Side-chain changes in a minibinder against a bacterial Pleckstrin homology domain

The target was a Pleckstrin homology domain-containing protein from the bacterium Sporosarcina. Its site consisted of beta strands and adjoining loops, where charged and polar side chains lay among aromatic and aliphatic ones.

The target sequence was: MNGPKEELISSLAFYKVERSVEWFEQKQQHSVHVIQLFGAKICTPSHTFALSHVHDVSYRPFSNGNGLFYLHTNQGLFTFEVKTDPTHFMTAYRKLRGDFFPL

The starting design, a helical minibinder of 80 residues, was: GELSIPELAAAALRKLRRARRLQRRYGKRPEDVELFRAVSAGFRGRVREALENGDERAAHAALESARFLYRVFLRRKLAQ

Computed backbone of the complex, before any changes:
């Protein structure tokens, strides 16, 4: 295996509502997943993005402390529900990119 | 305050139009055109989900996508 830059630099937990069919009703379950930042890539359970293909990250807080974290990629927008402030992840991402974003 | 789902969708559409004007003037490289195309292709689905199904998360995603495109092409303008 495989790439250079395999060291995990930061991670961010996100939450999904998952549905299953049981008997005569659909029921909802919640699961916890992680977005992982490595030196050359960002990994989610469903995708691996080369860092050059992630153009920006952003965050929309709710009043209750939860919020939506966004990855802006060549494949479009990926949205993740978070229960903590993702500033630590965003700061690490921006250091790695070295890109200058408007604030 | 808080915007309704139709108001969020309208704001998203207005911002996308502004981003398109910037892209047409300042984002003419093939990778810029493709970025706009790829992001805007998902936009219509998010607006549809928001309006037809009352999906507030889809409305916010549409607005965020338009704001992202606006930021990208504003940076192209400012770099000239």
């Amino acid at each position: 295996m495989n790439g250079p830059k395999e060291e995990l630099i930061s991670s961010l937990a996100f939450y999904k509502v998952e549905r299953s069919v049981e008997w005569f009703e659909q029921k909802q379950q919640h699961s916890v997943h992680v977005i992982q930042l490595f030196g050359a890539k960002i990994c989610t359970p469903s995708h691996t993005f080369a860092l050059s293909h992630v153009h920006d990250v952003s965050y929309r807080p709710f009043s209750n402390g939860n919020g939506l974290f966004y990855l802006h990629t060549n494949q479009g927008l990926f949205t993740f529900e978070v229960k903590t402030d993702p500033t630590h992840f965003m700061t690490a991402y921006r250091k790695l990119r070295g890109d200058f974003f408007p604030l | 305050g808080e915007l309704s789902i139709p108001e969020l969708a309208a704001a998203a559409l207005r911002k996308l139009r502004r981003a398109r004007r910037l892209q047409r003037r300042y984002g003419k490289r093939p990778e810029d055109v493709e970025l706009f195309r790829a992001v805007s292709a998902g936009f219509r689905g998010r607006v549809r989900e928001a309006l037809e199904n009352g999906d507030e998360r889809a409305a916010h995603a549409a607005l965020e996508s338009a704001r992202f495109l606006y930021r990208v092409f504003l940076r192209r303008k400012l770099a000239q």

All structures were computed, and the effect of each change was inferred from the predicted interface rather than measured. Each trial altered the best design so far, termed the incumbent, and was judged against it.

The starting binder engaged the target mainly through helix 4, using Arg57, His60, Glu64, Phe68 and Arg71. In addition, Leu35 in helix 2 rested against target His55, and Arg46 in helix 3 reached the backbone of target Leu77.

The first trial changed phenylalanine 68 to tryptophan, and predicted binding trailed that of the incumbent. Phe68 had lain against target His55, Asp56 and His72. The variant could not be placed reliably on the target, so its contacts offered no explanation.

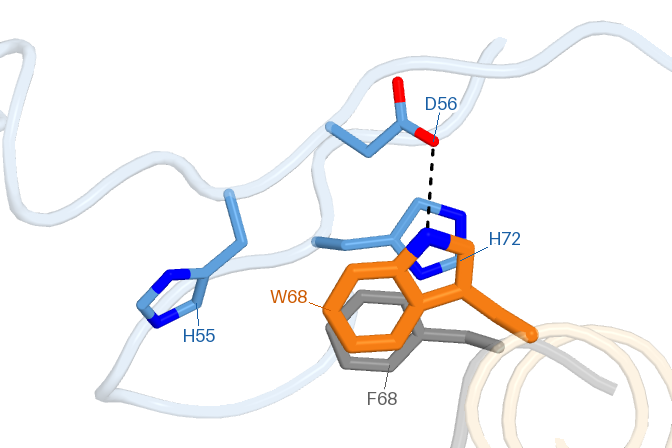
Phenylalanine 68 to tryptophan, with the old side chain in gray, the new one in orange, and target His55, Asp56 and His72 in blue. The close-ups each come from a single predicted structure, whose polar contacts are dashed; some don't hold up in repeat predictions, and the text doesn't count them.

The second trial changed arginine 57 to lysine, and neither variant nor incumbent emerged as the better predicted binder. Lysine kept the salt bridge to target Glu81 and also leaned against that residue, suggesting that either positive side chain could serve.

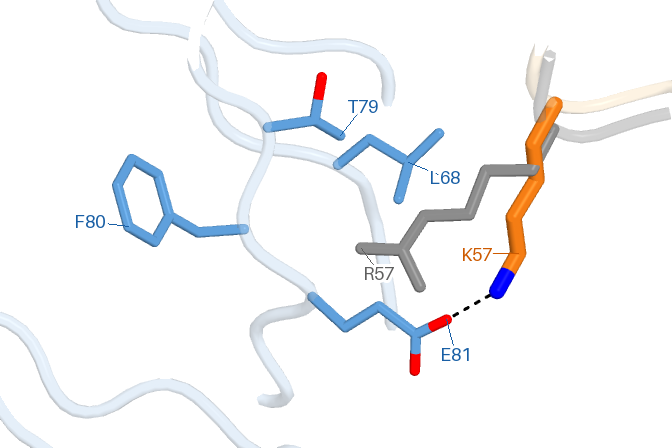
Arginine 57 to lysine, beside target Leu68, Thr79 and Glu81.

With the change of phenylalanine 68 to arginine, the binder's modelled hold loosened. An aromatic ring against target His55, Asp56 and His72 gave way to a flexible, charged chain, and no dependable binding arrangement emerged. The nearby aspartate apparently did not make this a good place for a positive charge.

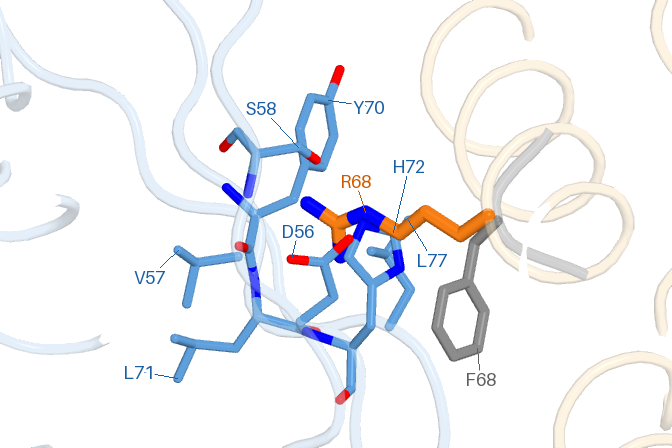
Phenylalanine 68 to arginine, overlaid on the earlier design's pose, near target Asp56, Ser58, Tyr70 and His72.

After arginine 75 in helix 4 was changed to tryptophan, the design was expected to bind about as strongly. Arginine had only grazed target Phe100, Phe101 and Pro102. Tryptophan settled against Phe101, but this aromatic contact outside the main site brought no evident benefit.

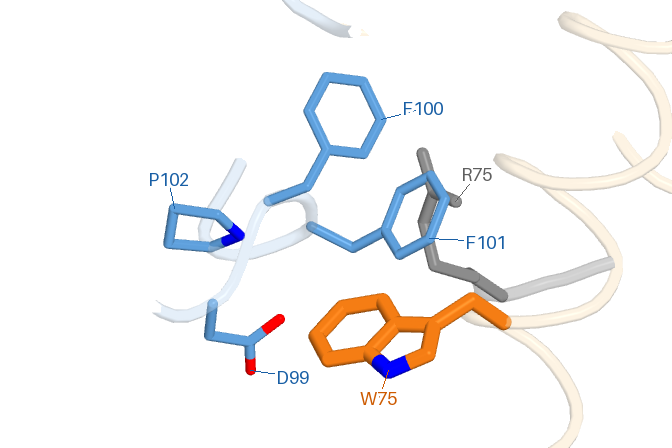
Arginine 75 to tryptophan, beside target Phe100, Phe101 and Pro102.

The fifth trial changed arginine 57 to glutamine, and computed binding resembled that of the incumbent. The salt bridge to target Glu81 was replaced by contact with target Leu68, which suggested that the charge pair was dispensable.

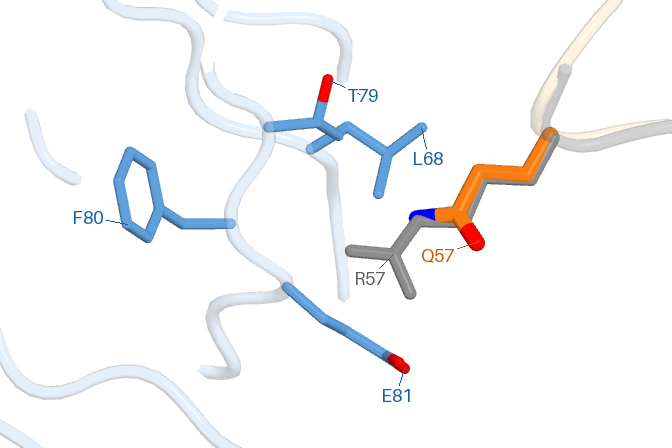
Arginine 57 to glutamine, beside target Leu68, Thr79 and Glu81.

When arginine 46 was changed to lysine, the prediction favored neither design. Arginine had donated a hydrogen bond to the backbone of target Leu77, whereas the shorter lysine found no lasting contact. That bond therefore seemed to contribute little.

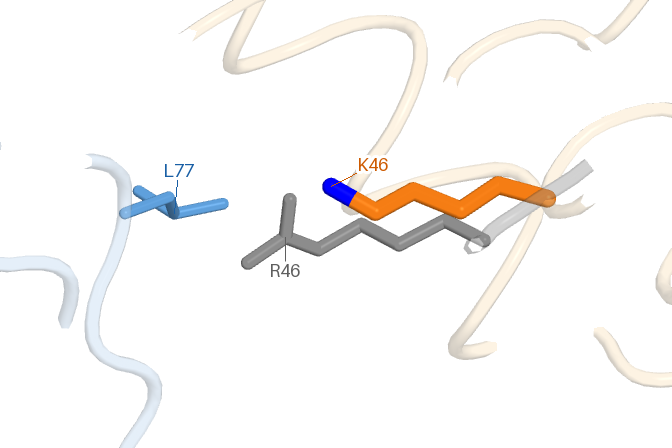
Arginine 46 to lysine, shown with target Leu77.

Changing alanine 61 in helix 4 to histidine weakened the predicted hold. Alanine had just brushed target Leu77 and Thr79, and the variant's placement was uncertain. There may have been too little room for a ring where a methyl group had sat.

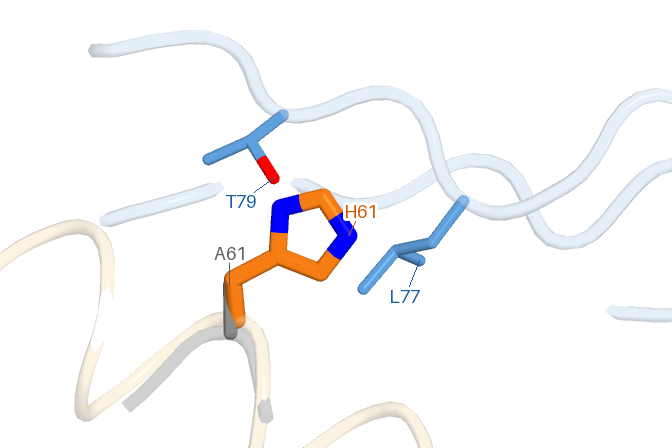
Alanine 61 to histidine, near target Leu77 and Thr79.

With arginine 71 changed to histidine, the design was expected to bind less strongly. Arginine had formed a salt bridge with target Asp56, which a shorter, mostly neutral histidine would struggle to reproduce. This explanation remained tentative, since the modelled complex was unreliable.

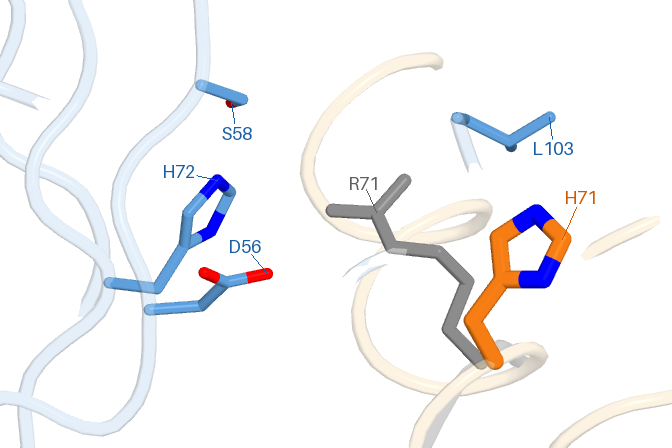
Arginine 71 to histidine, near target Asp56, Ser58 and His72.

The ninth trial changed arginine 75 to proline, and predicted binding fell behind that of the incumbent. Arginine's contact with target Phe100, Phe101 and Pro102 had been marginal, yet the variant had no well-defined position on the target. Proline lacks a backbone amide hydrogen and probably disturbed helix 4, which tryptophan need not have done.

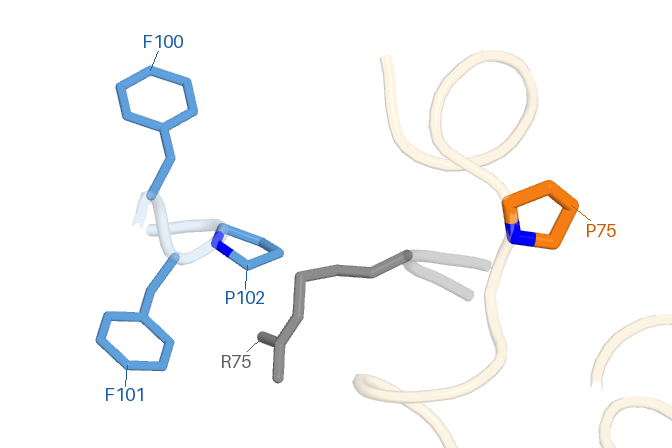
Arginine 75 to proline, overlaid on the earlier design's pose, near target Phe100, Phe101 and Pro102.

The tenth trial changed valine 39 in helix 2 to histidine, and of the two designs the variant was by far the better predicted binder. Valine had scarcely reached target Thr73. Histidine formed a hydrogen bond with target His72 and fitted against that residue, Gly76 and Leu77. In helix 4, binder His60 gained contact with target Leu68, and binder Glu64 with target Leu77. A larger, polar ring seemed to fill a gap and seat the binder more closely. This variant replaced the starting design as the incumbent.

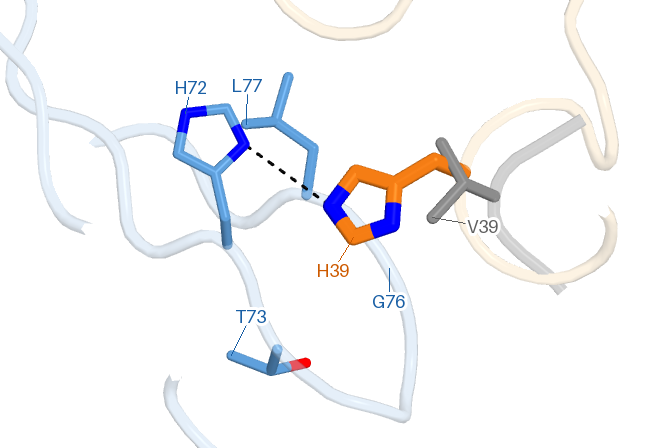
Valine 39 to histidine, beside target His72, Thr73, Gly76 and Leu77.

Once glutamate 64 was changed to aspartate, the modelled hold loosened. Aspartate retained the hydrogen bonds to target Ser58 and His72 and the contact with Tyr70, but no longer nestled against His72 or Leu77. Binder His60 also lost touch with target Leu68. Glutamate's extra methylene thus appeared to supply a fit that charge and hydrogen bonding alone did not.

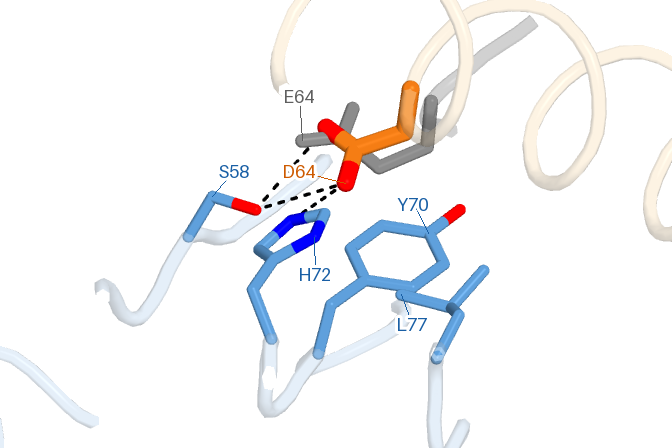
Glutamate 64 to aspartate, among target Ser58, Tyr70, His72 and Leu77.

The twelfth trial changed phenylalanine 68 to tryptophan, now alongside binder His39, and the design was predicted to bind more strongly. Tryptophan kept the contacts with target His55, Asp56 and His72 and added a hydrogen bond to Asp56, which phenylalanine's ring cannot donate. Binder Glu2 gained a hydrogen bond to the backbone of target Ser63, and binder Arg57 met target Thr79. Meanwhile, binder Arg71 lost its salt bridge and binder His60 parted from target Arg60. Since the same change had been unfavorable in the starting design, its benefit probably depended on anchoring by His39. The variant became the incumbent.

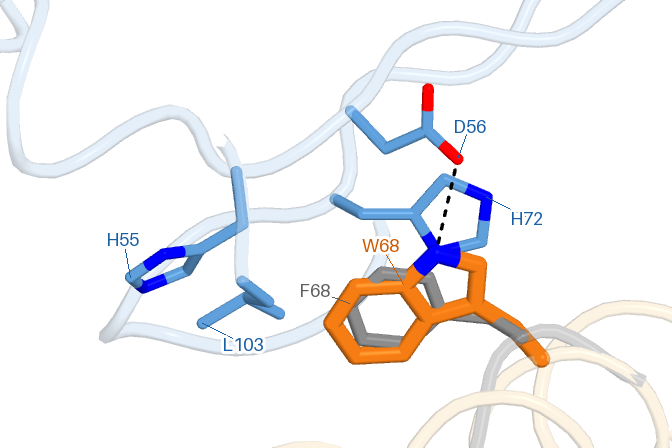
Phenylalanine 68 to tryptophan, beside target His55, Asp56, His72 and Leu103.

When histidine 60 was changed to methionine, computed binding was similar to that of the incumbent. Methionine preserved the contacts with target Phe62 and Leu68 and also reached target Arg60. Binder Arg57 picked up target Leu68, while binder Glu2 lost its hydrogen bond. A flexible nonpolar chain could apparently stand in for the ring, although His60 was retained.

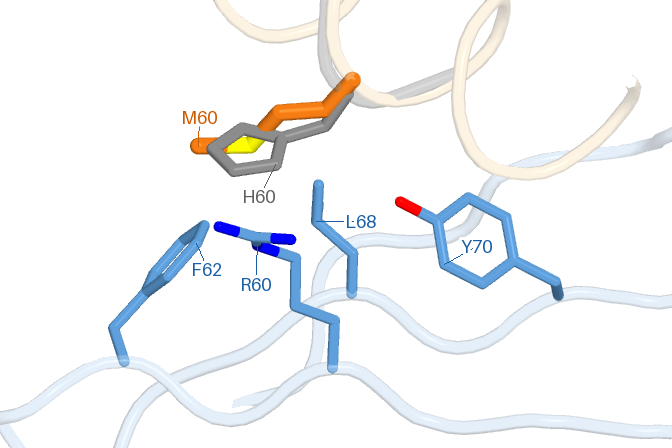
Histidine 60 to methionine, beside target Arg60, Phe62 and Leu68.

The fourteenth trial changed serine 65 in helix 4 to threonine, and the incumbent was much the better predicted binder. Both residues only skimmed target Leu77, so the direct contact did not explain the result. However, binder His39 switched its hydrogen bond from target His72 to His55 and moved from target Gly76 to Thr73, and binder Glu2 lost its bond. Threonine's added methyl group may have shifted the helices and displaced His39.

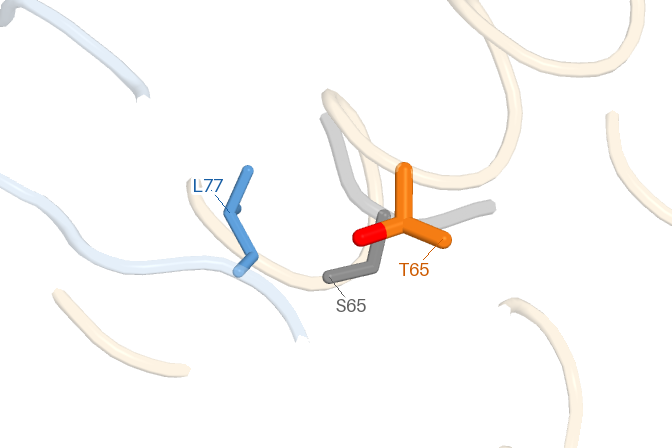
Serine 65 to threonine, near target Leu77.

With the change of arginine 57 to isoleucine, the predicted hold tightened. Arginine had by then lain against target Thr79 and formed a hydrogen bond with its backbone. Isoleucine instead rested on target Leu68 and Glu81, and binder Glu2 lost its bond to target Ser63. Glutamine had also reached Leu68 without benefit, albeit in the starting design, so the gain plausibly came from a more hydrophobic contact. Ile57 was carried forward in the new incumbent.

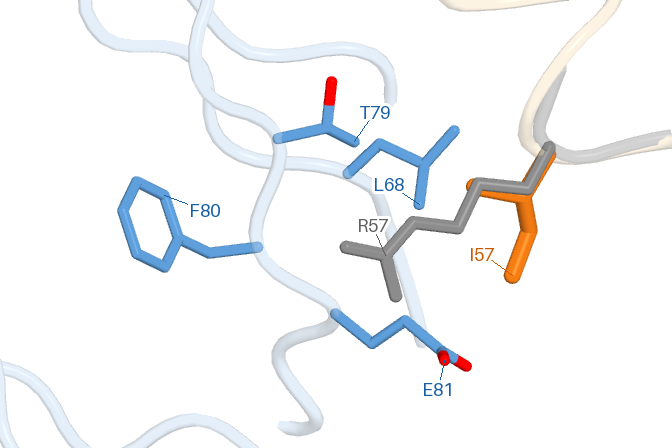
Arginine 57 to isoleucine, beside target Leu68, Thr79 and Glu81.

After glutamate 2, in a binder loop, was changed to arginine, the design was expected to bind about as strongly. Glutamate had made only glancing contact with target Phe62 and Ser63, and arginine made none that persisted. Charge seemed to matter little at this edge.

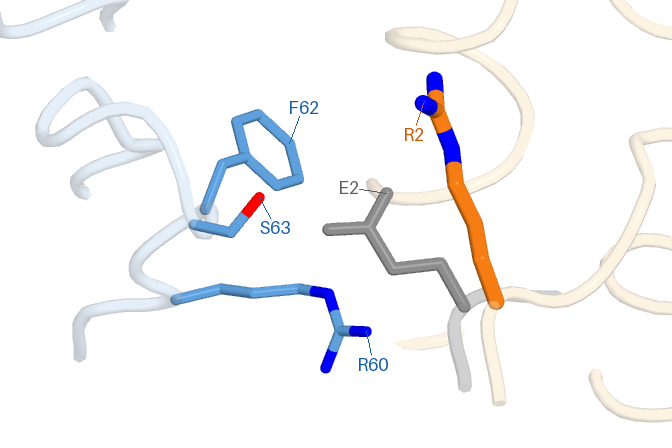
Glutamate 2 to arginine, shown with target Arg60, Phe62 and Ser63.

The seventeenth trial changed tryptophan 68 to alanine, and predicted binding fell far short of the incumbent's. Alanine touched only target His72, giving up His55 and Asp56. Binder His39 traded its hydrogen bond to target His72 for one to the Thr73 backbone, while binder Ile57 and His60 lost target Glu81 and Phe62, respectively. A restored salt bridge from binder Arg71 to target Asp56 and a hydrogen bond from binder His60 to target Arg60 did not compensate. The large ring appeared to support the fit across the interface.

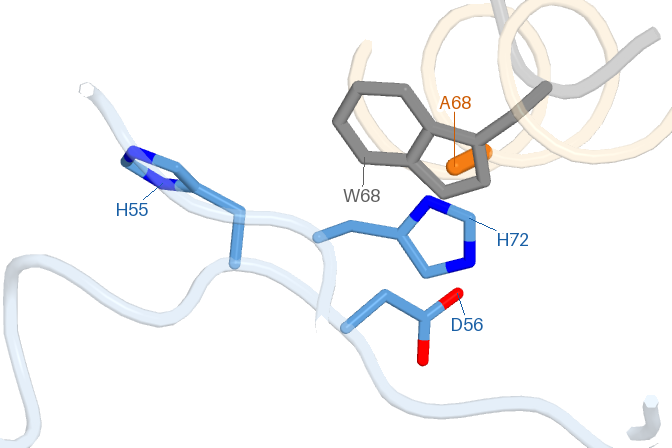
Tryptophan 68 to alanine, beside target His55, Asp56 and His72.

When histidine 39 was changed to tyrosine, neither design was the better predicted binder. Tyrosine reproduced the hydrogen bond to target His72 and the contacts with His72, Gly76 and Leu77, adding a bond to the Thr73 backbone. Either polar aromatic seemed suitable, and His39 remained.

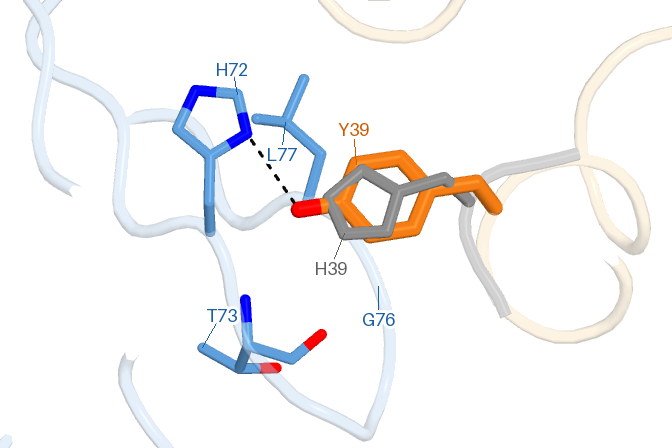
Histidine 39 to tyrosine, beside target His72, Thr73, Gly76 and Leu77.

Changing histidine 60 to isoleucine loosened the computed hold. Isoleucine kept target Leu68 and gained target Arg60, but lost target Phe62, which histidine and methionine had both reached. Its short, branched shape was probably less able to span this patch.

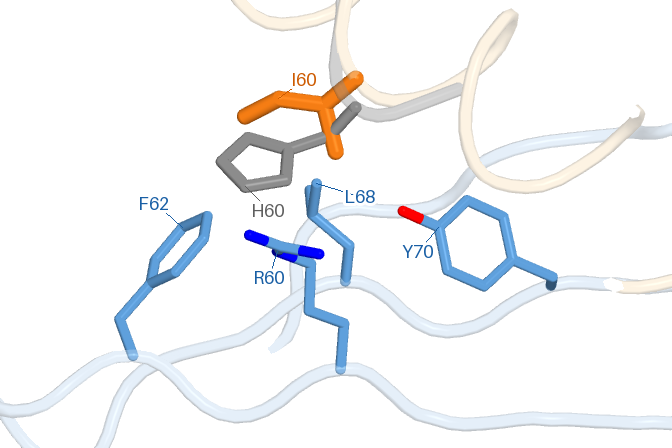
Histidine 60 to isoleucine, beside target Arg60, Phe62 and Leu68.

The highest-ranked design of the series combined valine 39 to histidine, phenylalanine 68 to tryptophan and arginine 57 to isoleucine. It was predicted to bind far better than the starting design, and its interface was modelled with confidence.

Its sequence was: GELSIPELAAAALRKLRRARRLQRRYGKRPEDVELFRAHSAGFRGRVREALENGDEIAAHAALESARWLYRVFLRRKLAQ

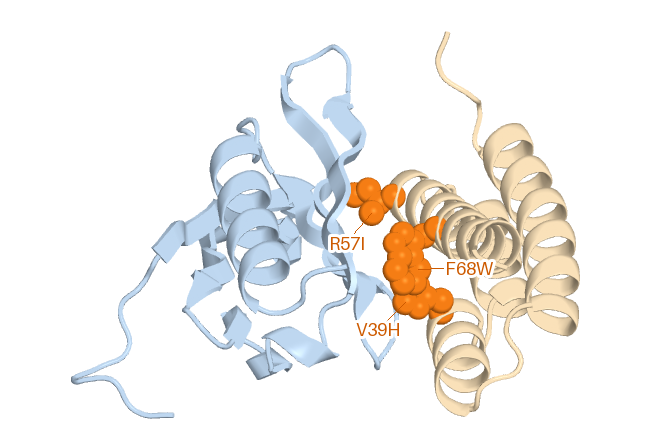
The whole final complex, with the target in pale blue, the binder in pale orange, and side chains that differ from the start as orange spheres.

Taken together, the predictions favored a binder that surrounded target His72 from positions 39, 64 and 68. Position 39 called for a ring capable of hydrogen bonding, either histidine or tyrosine. Position 64 suited glutamate, which bonded to target Ser58 and His72 while lying along Tyr70 and Leu77. With His39 present, position 68 did best as tryptophan, covering target His55 and bonding to Asp56. Near target Leu68, the predictions preferred hydrophobic isoleucine at binder position 57, and at position 60 a histidine or methionine that reached target Phe62. Binder Leu35 and Ala38 met target His55 and Gln75, respectively, but were not varied.

The predictions disfavored enlarging the binder's small residues to histidine at 61 or threonine at 65, shortening the acid at 64, and placing isoleucine at 60, alanine or arginine at 68, or proline at 75. Histidine at 71 was also unfavorable in the starting design, although the best design lacked the salt bridge made from that position. The changes tried at positions 2 and 46 made little difference. Overall, a close fit with well-placed hydrogen bonds appeared to count for more on this surface than keeping salt bridges.